User: A helical glutamate faces a tryptophan, a serine and an arginine from one antibody loop. It belongs to a GNAT family N-acetyltransferase from Pseudomonadota. What does this site want from a binder?

The target is MSDHRPDDAPARTALLRIDDHPAAIAVATRIVAEARRALWIRSLDLEAWLFDHPDLLEALRGLATSGRDVQVRVLLHDAAAPQAAHAKLLELAQRLPSVFQFREVDDPVYREDRSAMIANDAGGYYARAQGDAVAGSACLDGRARARQLQQRFEEIWERSRPVAEYRALGL

The starting Fv is VH: QVQLQESGPGLVKPSQTLSLTCSFSGFSLSTFNVAVGWIRQPSGKGLEWLAHITWSGRKLYNPSLKSRLTISKDTSKNQVSLKITSVTAADTAVYFCARQLIFLGIFDSWGQGTLVTVSS VL: DIQMTQSTSSLSASVGDRVTITCRASQSVSFLLNWYQQKPGKAVKLLIYWAPILQSGVPSRFSGSGSGTDYTLTISSLQQEDFATYFCQQSYSYPSTFGQGTKLEIK

A model of the two together, with the target as the first chain:
Amino acid sequence: MSDHRPDDAPARTALLRIDDHPAAIAVATRIVAEARRALWIRSLDLEAWLFDHPDLLEALRGLATSGRDVQVRVLLHDAAAPQAAHAKLLELAQRLPSVFQFREVDDPVYREDRSAMIANDAGGYYARAQGDAVAGSACLDGRARARQLQQRFEEIWERSRPVAEYRALGL
Amino acid sequence: QVQLQESGPGLVKPSQTLSLTCSFSGFSLSTFNVAVGWIRQPSGKGLEWLAHITWSGRKLYNPSLKSRLTISKDTSKNQVSLKITSVTAADTAVYFCARQLIFLGIFDSWGQGTLVTVSS
Amino acid sequence: DIQMTQSTSSLSASVGDRVTITCRASQSVSFLLNWYQQKPGKAVKLLIYWAPILQSGVPSRFSGSGSGTDYTLTISSLQQEDFATYFCQQSYSYPSTFGQGTKLEIK
């Protein structure tokens, strides 16, 4: 018989193993919903199973229209793919261009890093070592790891360019 | 303090439309992350989720009942309504409305429930 | 639809007992499993969400565990007010579905 531990207020600090789409969508949506002023998204191609999902889009819309000074930065390997697919996040961003910024990774060194992540400014993250897979880890309040992910994102962001093709969308 | 209260007809004849209203206080349906959902419980049986409507107006229905369900809201009155058409005895149940936190998938505040009987 | 099975429909126990209620899903629900308490004449109350996370205001004698398809709710020292029916609910996919309930009765 195993001992049951008392409930712990930092259950939000527990590492969540993500191995399927519904769990990924639930965690990502919660991370977006709990963002205060900043959200960082790194994705290969803005994968539709996640970024076209109605729950995630509703959370992004809620964050973007919150009345707070919010910045959502999206870093992509393949910016043409979501444009060709008429990604719903691009449609949302066109309505709120002061909130969303998009850049494309073009430095060959950083393009070899095919990881993906979503992180907020409240310690939440969902990180995948392989950006074309769902498998990864998440935490609702993992401040040290979230800061590491944010710092890596900023490093790549500074060496990435705004997406020229998105200017026609007003982005 | 969050409170929800169901009102309904008590008795409905077969083939008619059942209309239910959820009146709530202590929160607004314009609040981010919030929905109001309907759940029912036939006597001595488990709970069955029926539908929800979110702060943004998005609606979702249980697929097994979707053709008979209509959910709507009146945000200014803090009310959500559910209609179930073509009722049968199988629709006899206690009907609950509840506040749903969409991004957790949970129902964190429930009404007391209202009994609806479908009988000739 | 994901079927949620609570294999025990009724359970007898005494005040002070440790009680475990189980819930099995017909497929993995990952960690998106929630627990509710229902008493006659009272509003249903959320106890636990996302497997082990305790809802605010719920006594610490309640705990949850599990992953994949198998989940448990544990009451470490049963109190008089804990006699009720307990339901699990998956929030993994729509339609969200509930177990049929486990009624906890005085022995």

Advisor: That glutamate is target Glu58. The heavy chain covers its helix, and both chains meet a second helix around target Ala26 and Arg30. All structures and binding outcomes here are computational predictions, not measured results. Antibody residues are labelled heavy or light and numbered sequentially along each chain. Each mutant is compared with the reference, the best design so far.

User: What does light Pro52 to Arg do?

Advisor: The modelled interface is essentially unchanged, so the start remains the reference. This CDR-L2 proline has no stable target contact, and arginine only grazes target Ala11, suggesting a peripheral position.

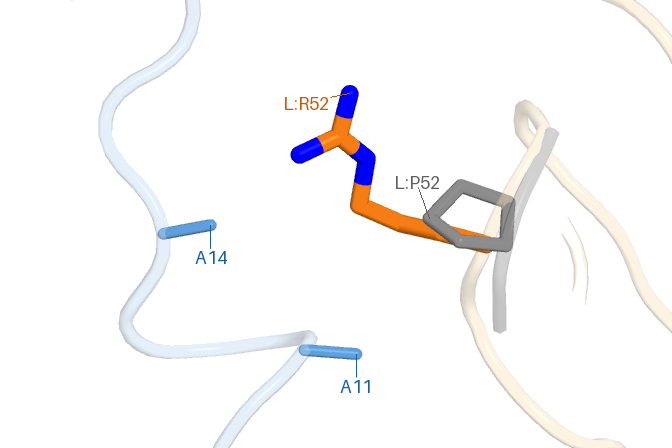
Light Pro52 to Arg near target Ala11 and Ala14, with the old side chain gray, the new one orange and target residues blue. Here and below, any dashes link polar atoms that lie close in one sampled model; the text counts only contacts that most of the models share.

User: And heavy Arg58 to Asp?

Advisor: Predicted stability stays about level, and the mutation is left out. In CDR-H2, arginine rests on target Pro54 and forms salt bridges with target Asp55 and Glu58. Aspartate keeps none of this, and heavy Ser56 loses its hydrogen bond to target Glu58. The contacts do not explain why this costs so little.

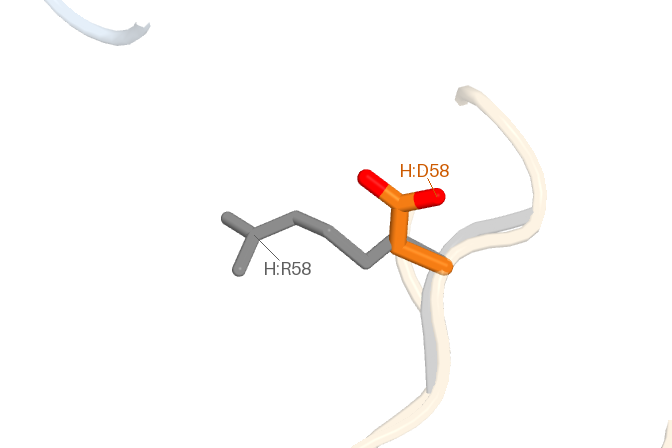
Heavy Arg58 to Asp, with the old binder laid onto the new pose.

User: What about heavy Ser56 to His?

Advisor: It makes no appreciable difference to the prediction, so serine stays. Its hydrogen bond from CDR-H2 to target Glu58 gives way to a glancing contact, while light Trp50 picks up target Leu16. That single hydrogen bond appears dispensable.

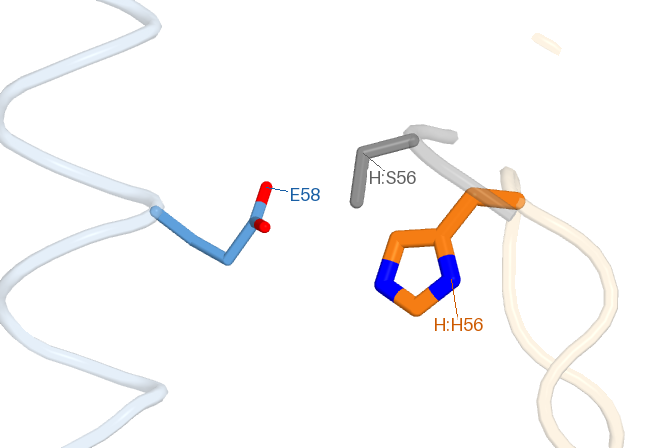
Heavy Ser56 to His beside target Glu58.

User: How does light Ser30 to Arg fare?

Advisor: It is predicted to destabilize the complex severely and is dropped. The CDR-L1 serine brushes target Asp19, Asp20 and Ala23. Those acids might seem to invite arginine, but the mutant cannot be placed reliably on the target. Its bulk may be the problem, though there are no trustworthy new contacts to inspect.

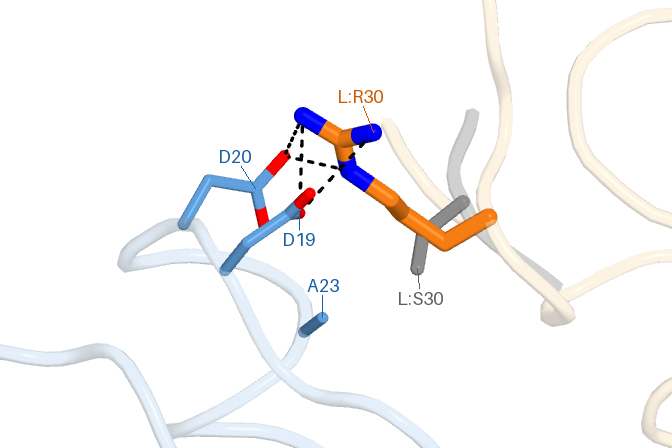
Light Ser30 to Arg with target Asp19, Asp20 and Ala23.

User: What happens with light Leu32 to Val?

Advisor: The modelled interface deteriorates, so leucine is retained. From CDR-L1 it lies against target Ala26, whereas valine makes no lasting contact. Valine is one carbon shorter and probably cannot reach the alanine's methyl group. A new contact between light Trp50 and target Leu16 does not compensate.

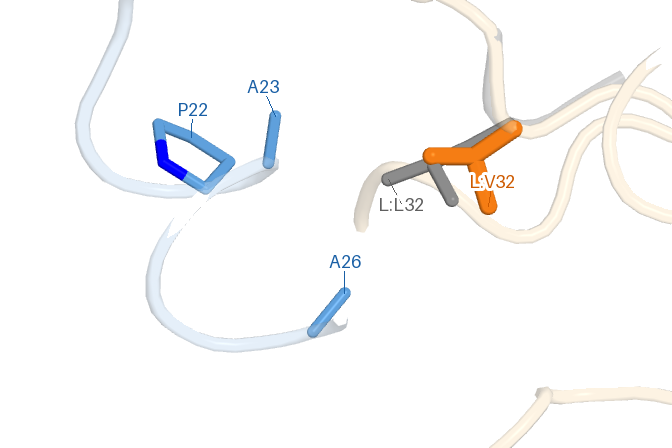
Light Leu32 to Val with target Pro22, Ala23 and Ala26.

User: And heavy Trp55 to Arg?

Advisor: The complex is predicted to be about as stable as before, and the reference stands. The CDR-H2 tryptophan leans on target Glu58. Arginine forms a salt bridge there instead, but heavy Arg58 loses its own bridge to that glutamate, so one charge pair may simply replace another.

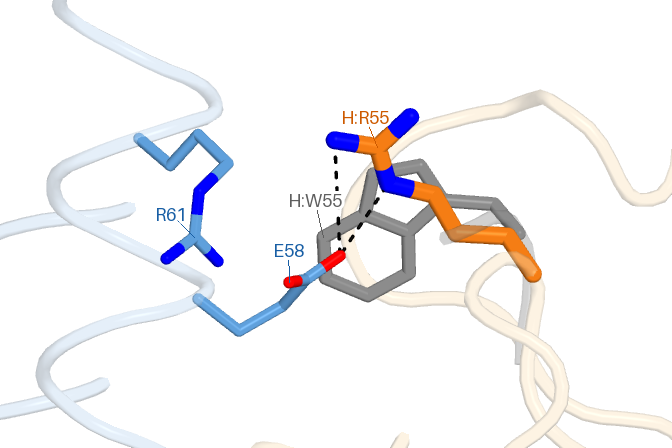
Heavy Trp55 to Arg near target Glu58 and Arg61.

User: What does light Leu54 to Arg do?

Advisor: The modelled interface neither improves nor deteriorates, and leucine stays. Either side chain at this CDR-L2 position only skims target Asp7. Having an opposite charge nearby does not ensure a salt bridge.

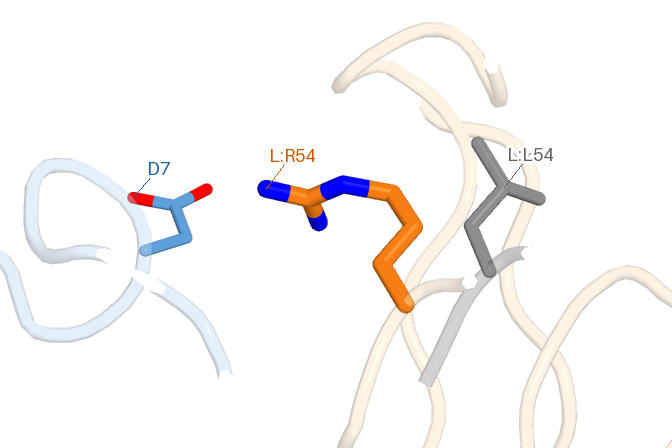
Light Leu54 to Arg beside target Asp7.

User: How about light Trp50 to Leu?

Advisor: The modelled interface deteriorates sharply, and the mutation is discarded. This CDR-L2 tryptophan spans target Ala26, Val27, Arg30 and Leu140, while the leucine mutant has no dependable binding arrangement. Leucine is also hydrophobic, so the patch probably needs the breadth of the indole ring.

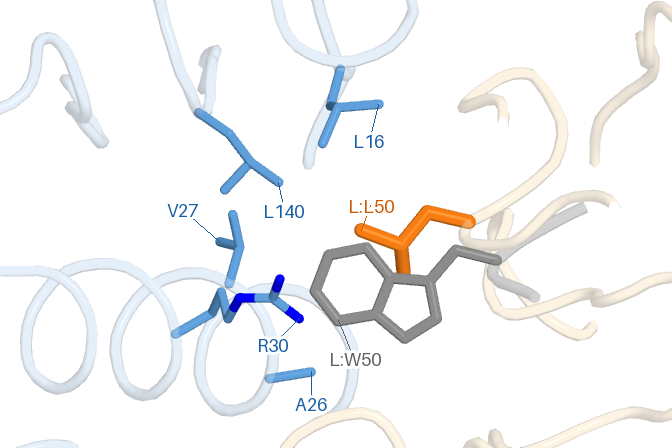
Light Trp50 to Leu among target Leu16, Ala26, Val27, Arg30 and Leu140.

User: What about heavy Phe32 to Arg?

Advisor: This is predicted to stabilize the complex greatly, and the mutant becomes the reference. In CDR-H1, phenylalanine sits against target Ala33, Ala59 and Gly62. Arginine keeps target Gly62, reaches Ser66 and forms a salt bridge with Asp3 near the target's N-terminus. CDR-H2 also gains packing, with heavy Thr54 and Ser56 against target Glu58 and heavy Trp55 against target Gly62. A flexible, charged side chain may both suit this spot and let the neighbouring loop settle closer.

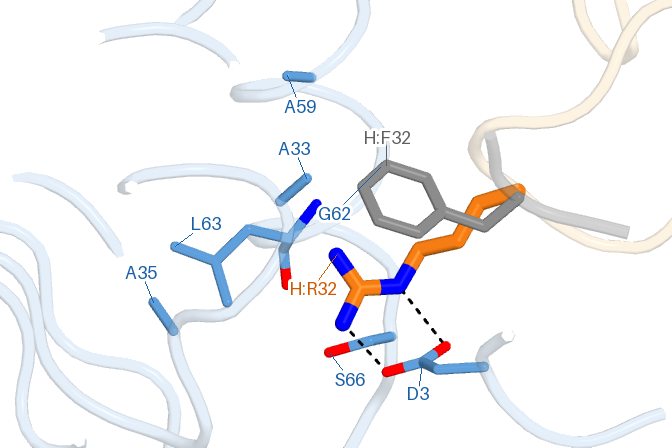
Heavy Phe32 to Arg with target Asp3, Ala33, Ala59, Gly62 and Ser66.

User: And light Ser30 to Leu?

Advisor: Leucine is predicted to destabilize the complex and is not kept. Serine just brushes target Asp20 and Ala23, whereas leucine presses against that alanine. Heavy Trp55 gains a hydrogen bond to target Glu58, and light Trp50 gains packing with target Leu140. However, hydrogen bonds from heavy Arg99 to target His4 and from light Tyr49 to target Asp8 disappear. Since arginine also fares poorly here, larger side chains may shift the antibody unfavorably.

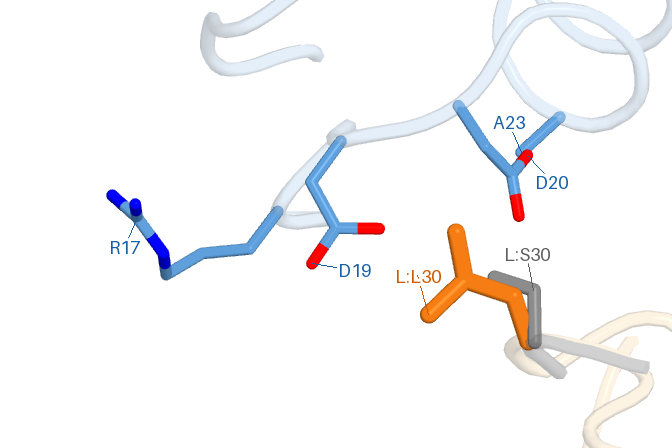
Light Ser30 to Leu near target Arg17, Asp19, Asp20 and Ala23.

User: What comes of heavy Thr31 to Leu?

Advisor: The prediction hardly moves, so threonine remains. This CDR-H1 position trades a faint contact with target Ser2 for one with target Asp3, apparently giving leucine little surface to bury.

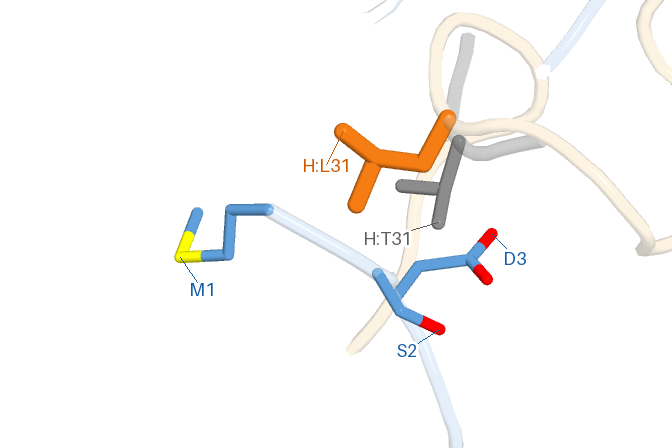
Heavy Thr31 to Leu beside target Met1, Ser2 and Asp3.

User: How does heavy Leu101 to Ile fare?

Advisor: The modelled interface improves, and this mutation joins heavy Arg32 in the reference. The CDR-H3 leucine lies against target His4. Isoleucine has no persistent target contact, and heavy Arg99 loses its hydrogen bond to that histidine. These losses do not explain the gain. Branching closer to the backbone might favor a useful loop shape, but that is conjecture.

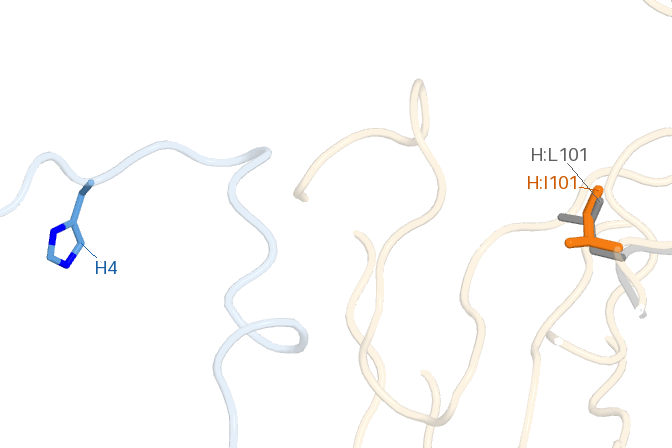
Heavy Leu101 to Ile near target His4.

User: And heavy Ser56 to Thr?

Advisor: Predicted stability is much the same, and the reference keeps serine. Threonine preserves the hydrogen bond and packing with target Glu58 and adds target Arg61. Heavy Trp55 shifts from that glutamate to the same arginine, and heavy Arg32 gains a hydrogen bond to the backbone of target Gly62. With histidine also tolerated, this position seems permissive.

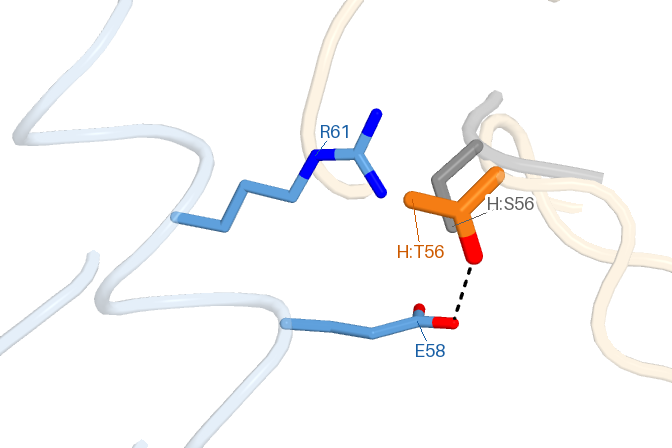
Heavy Ser56 to Thr with target Glu58 and Arg61.

User: What does heavy Phe103 to Ser do?

Advisor: The modelled interface holds about steady, so the reference is unchanged. The CDR-H3 phenylalanine covers target Thr29, Arg30 and Ala33. Serine loses the alanine, keeps the other two and hydrogen-bonds to target Arg30. Meanwhile heavy Arg32 gains hydrogen bonds to the backbone of target Ala33 and Ala35 and meets target Leu63. These additions may offset the missing ring.

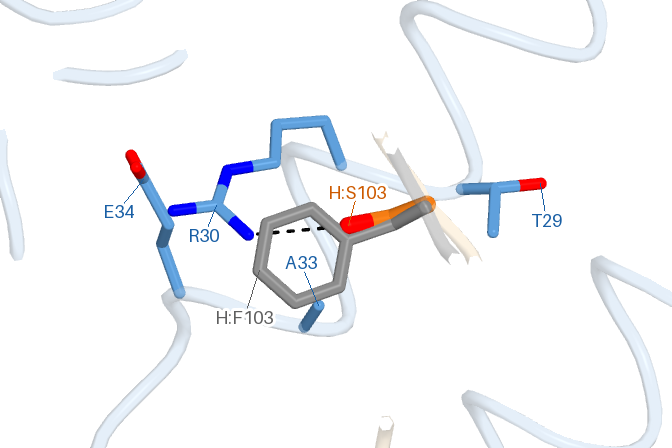
Heavy Phe103 to Ser with target Thr29, Arg30, Ala33 and Glu34.

User: Which design is best overall?

Advisor: The one carrying heavy Phe32 to Arg and heavy Leu101 to Ile. Its interface is modelled with confidence, and its complex is predicted to be far more stable than the starting one.

Its sequence is VH: QVQLQESGPGLVKPSQTLSLTCSFSGFSLSTRNVAVGWIRQPSGKGLEWLAHITWSGRKLYNPSLKSRLTISKDTSKNQVSLKITSVTAADTAVYFCARQIIFLGIFDSWGQGTLVTVSS VL: DIQMTQSTSSLSASVGDRVTITCRASQSVSFLLNWYQQKPGKAVKLLIYWAPILQSGVPSRFSGSGSGTDYTLTISSLQQEDFATYFCQQSYSYPSTFGQGTKLEIK

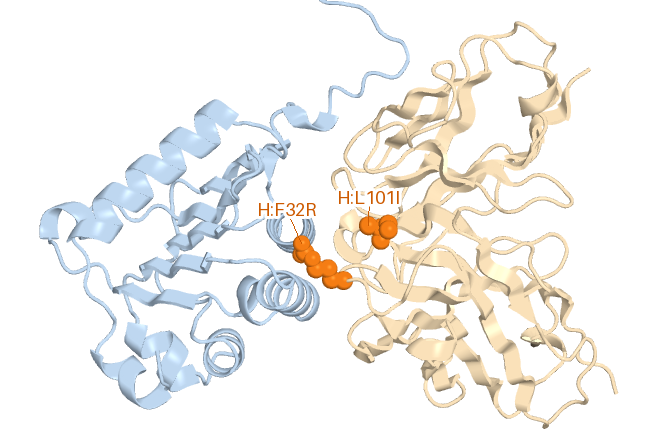
The whole final complex, with the target pale blue, the binder pale orange and side chains that differ from the start as orange spheres.

User: So what does this target want?

Advisor: On the light chain, the predictions favor hydrophobic side chains big enough to cover the helix around target Ala26: the broad ring of light Trp50 and the reach of light Leu32. Avoid shrinking either, and avoid bulk at light Ser30. Light Phe31, Ile53 and Tyr92 and heavy Leu104 also make contacts, though no mutant tests them.

On the heavy chain, the predictions favor arginine over phenylalanine at position 32 and isoleucine over leucine at 101. In the final model heavy Arg32 rests on target Gly62 without the salt bridge to target Asp3, so its benefit cannot be assigned to that bridge alone. Heavy Thr54, Trp55, Ser56 and Arg58 surround target Glu58 with hydroxyl groups, a ring and a positive charge. Yet the single mutations tried in that loop, like the one at heavy Phe103, barely alter predicted stability, so a well-connected residue is not necessarily an essential one.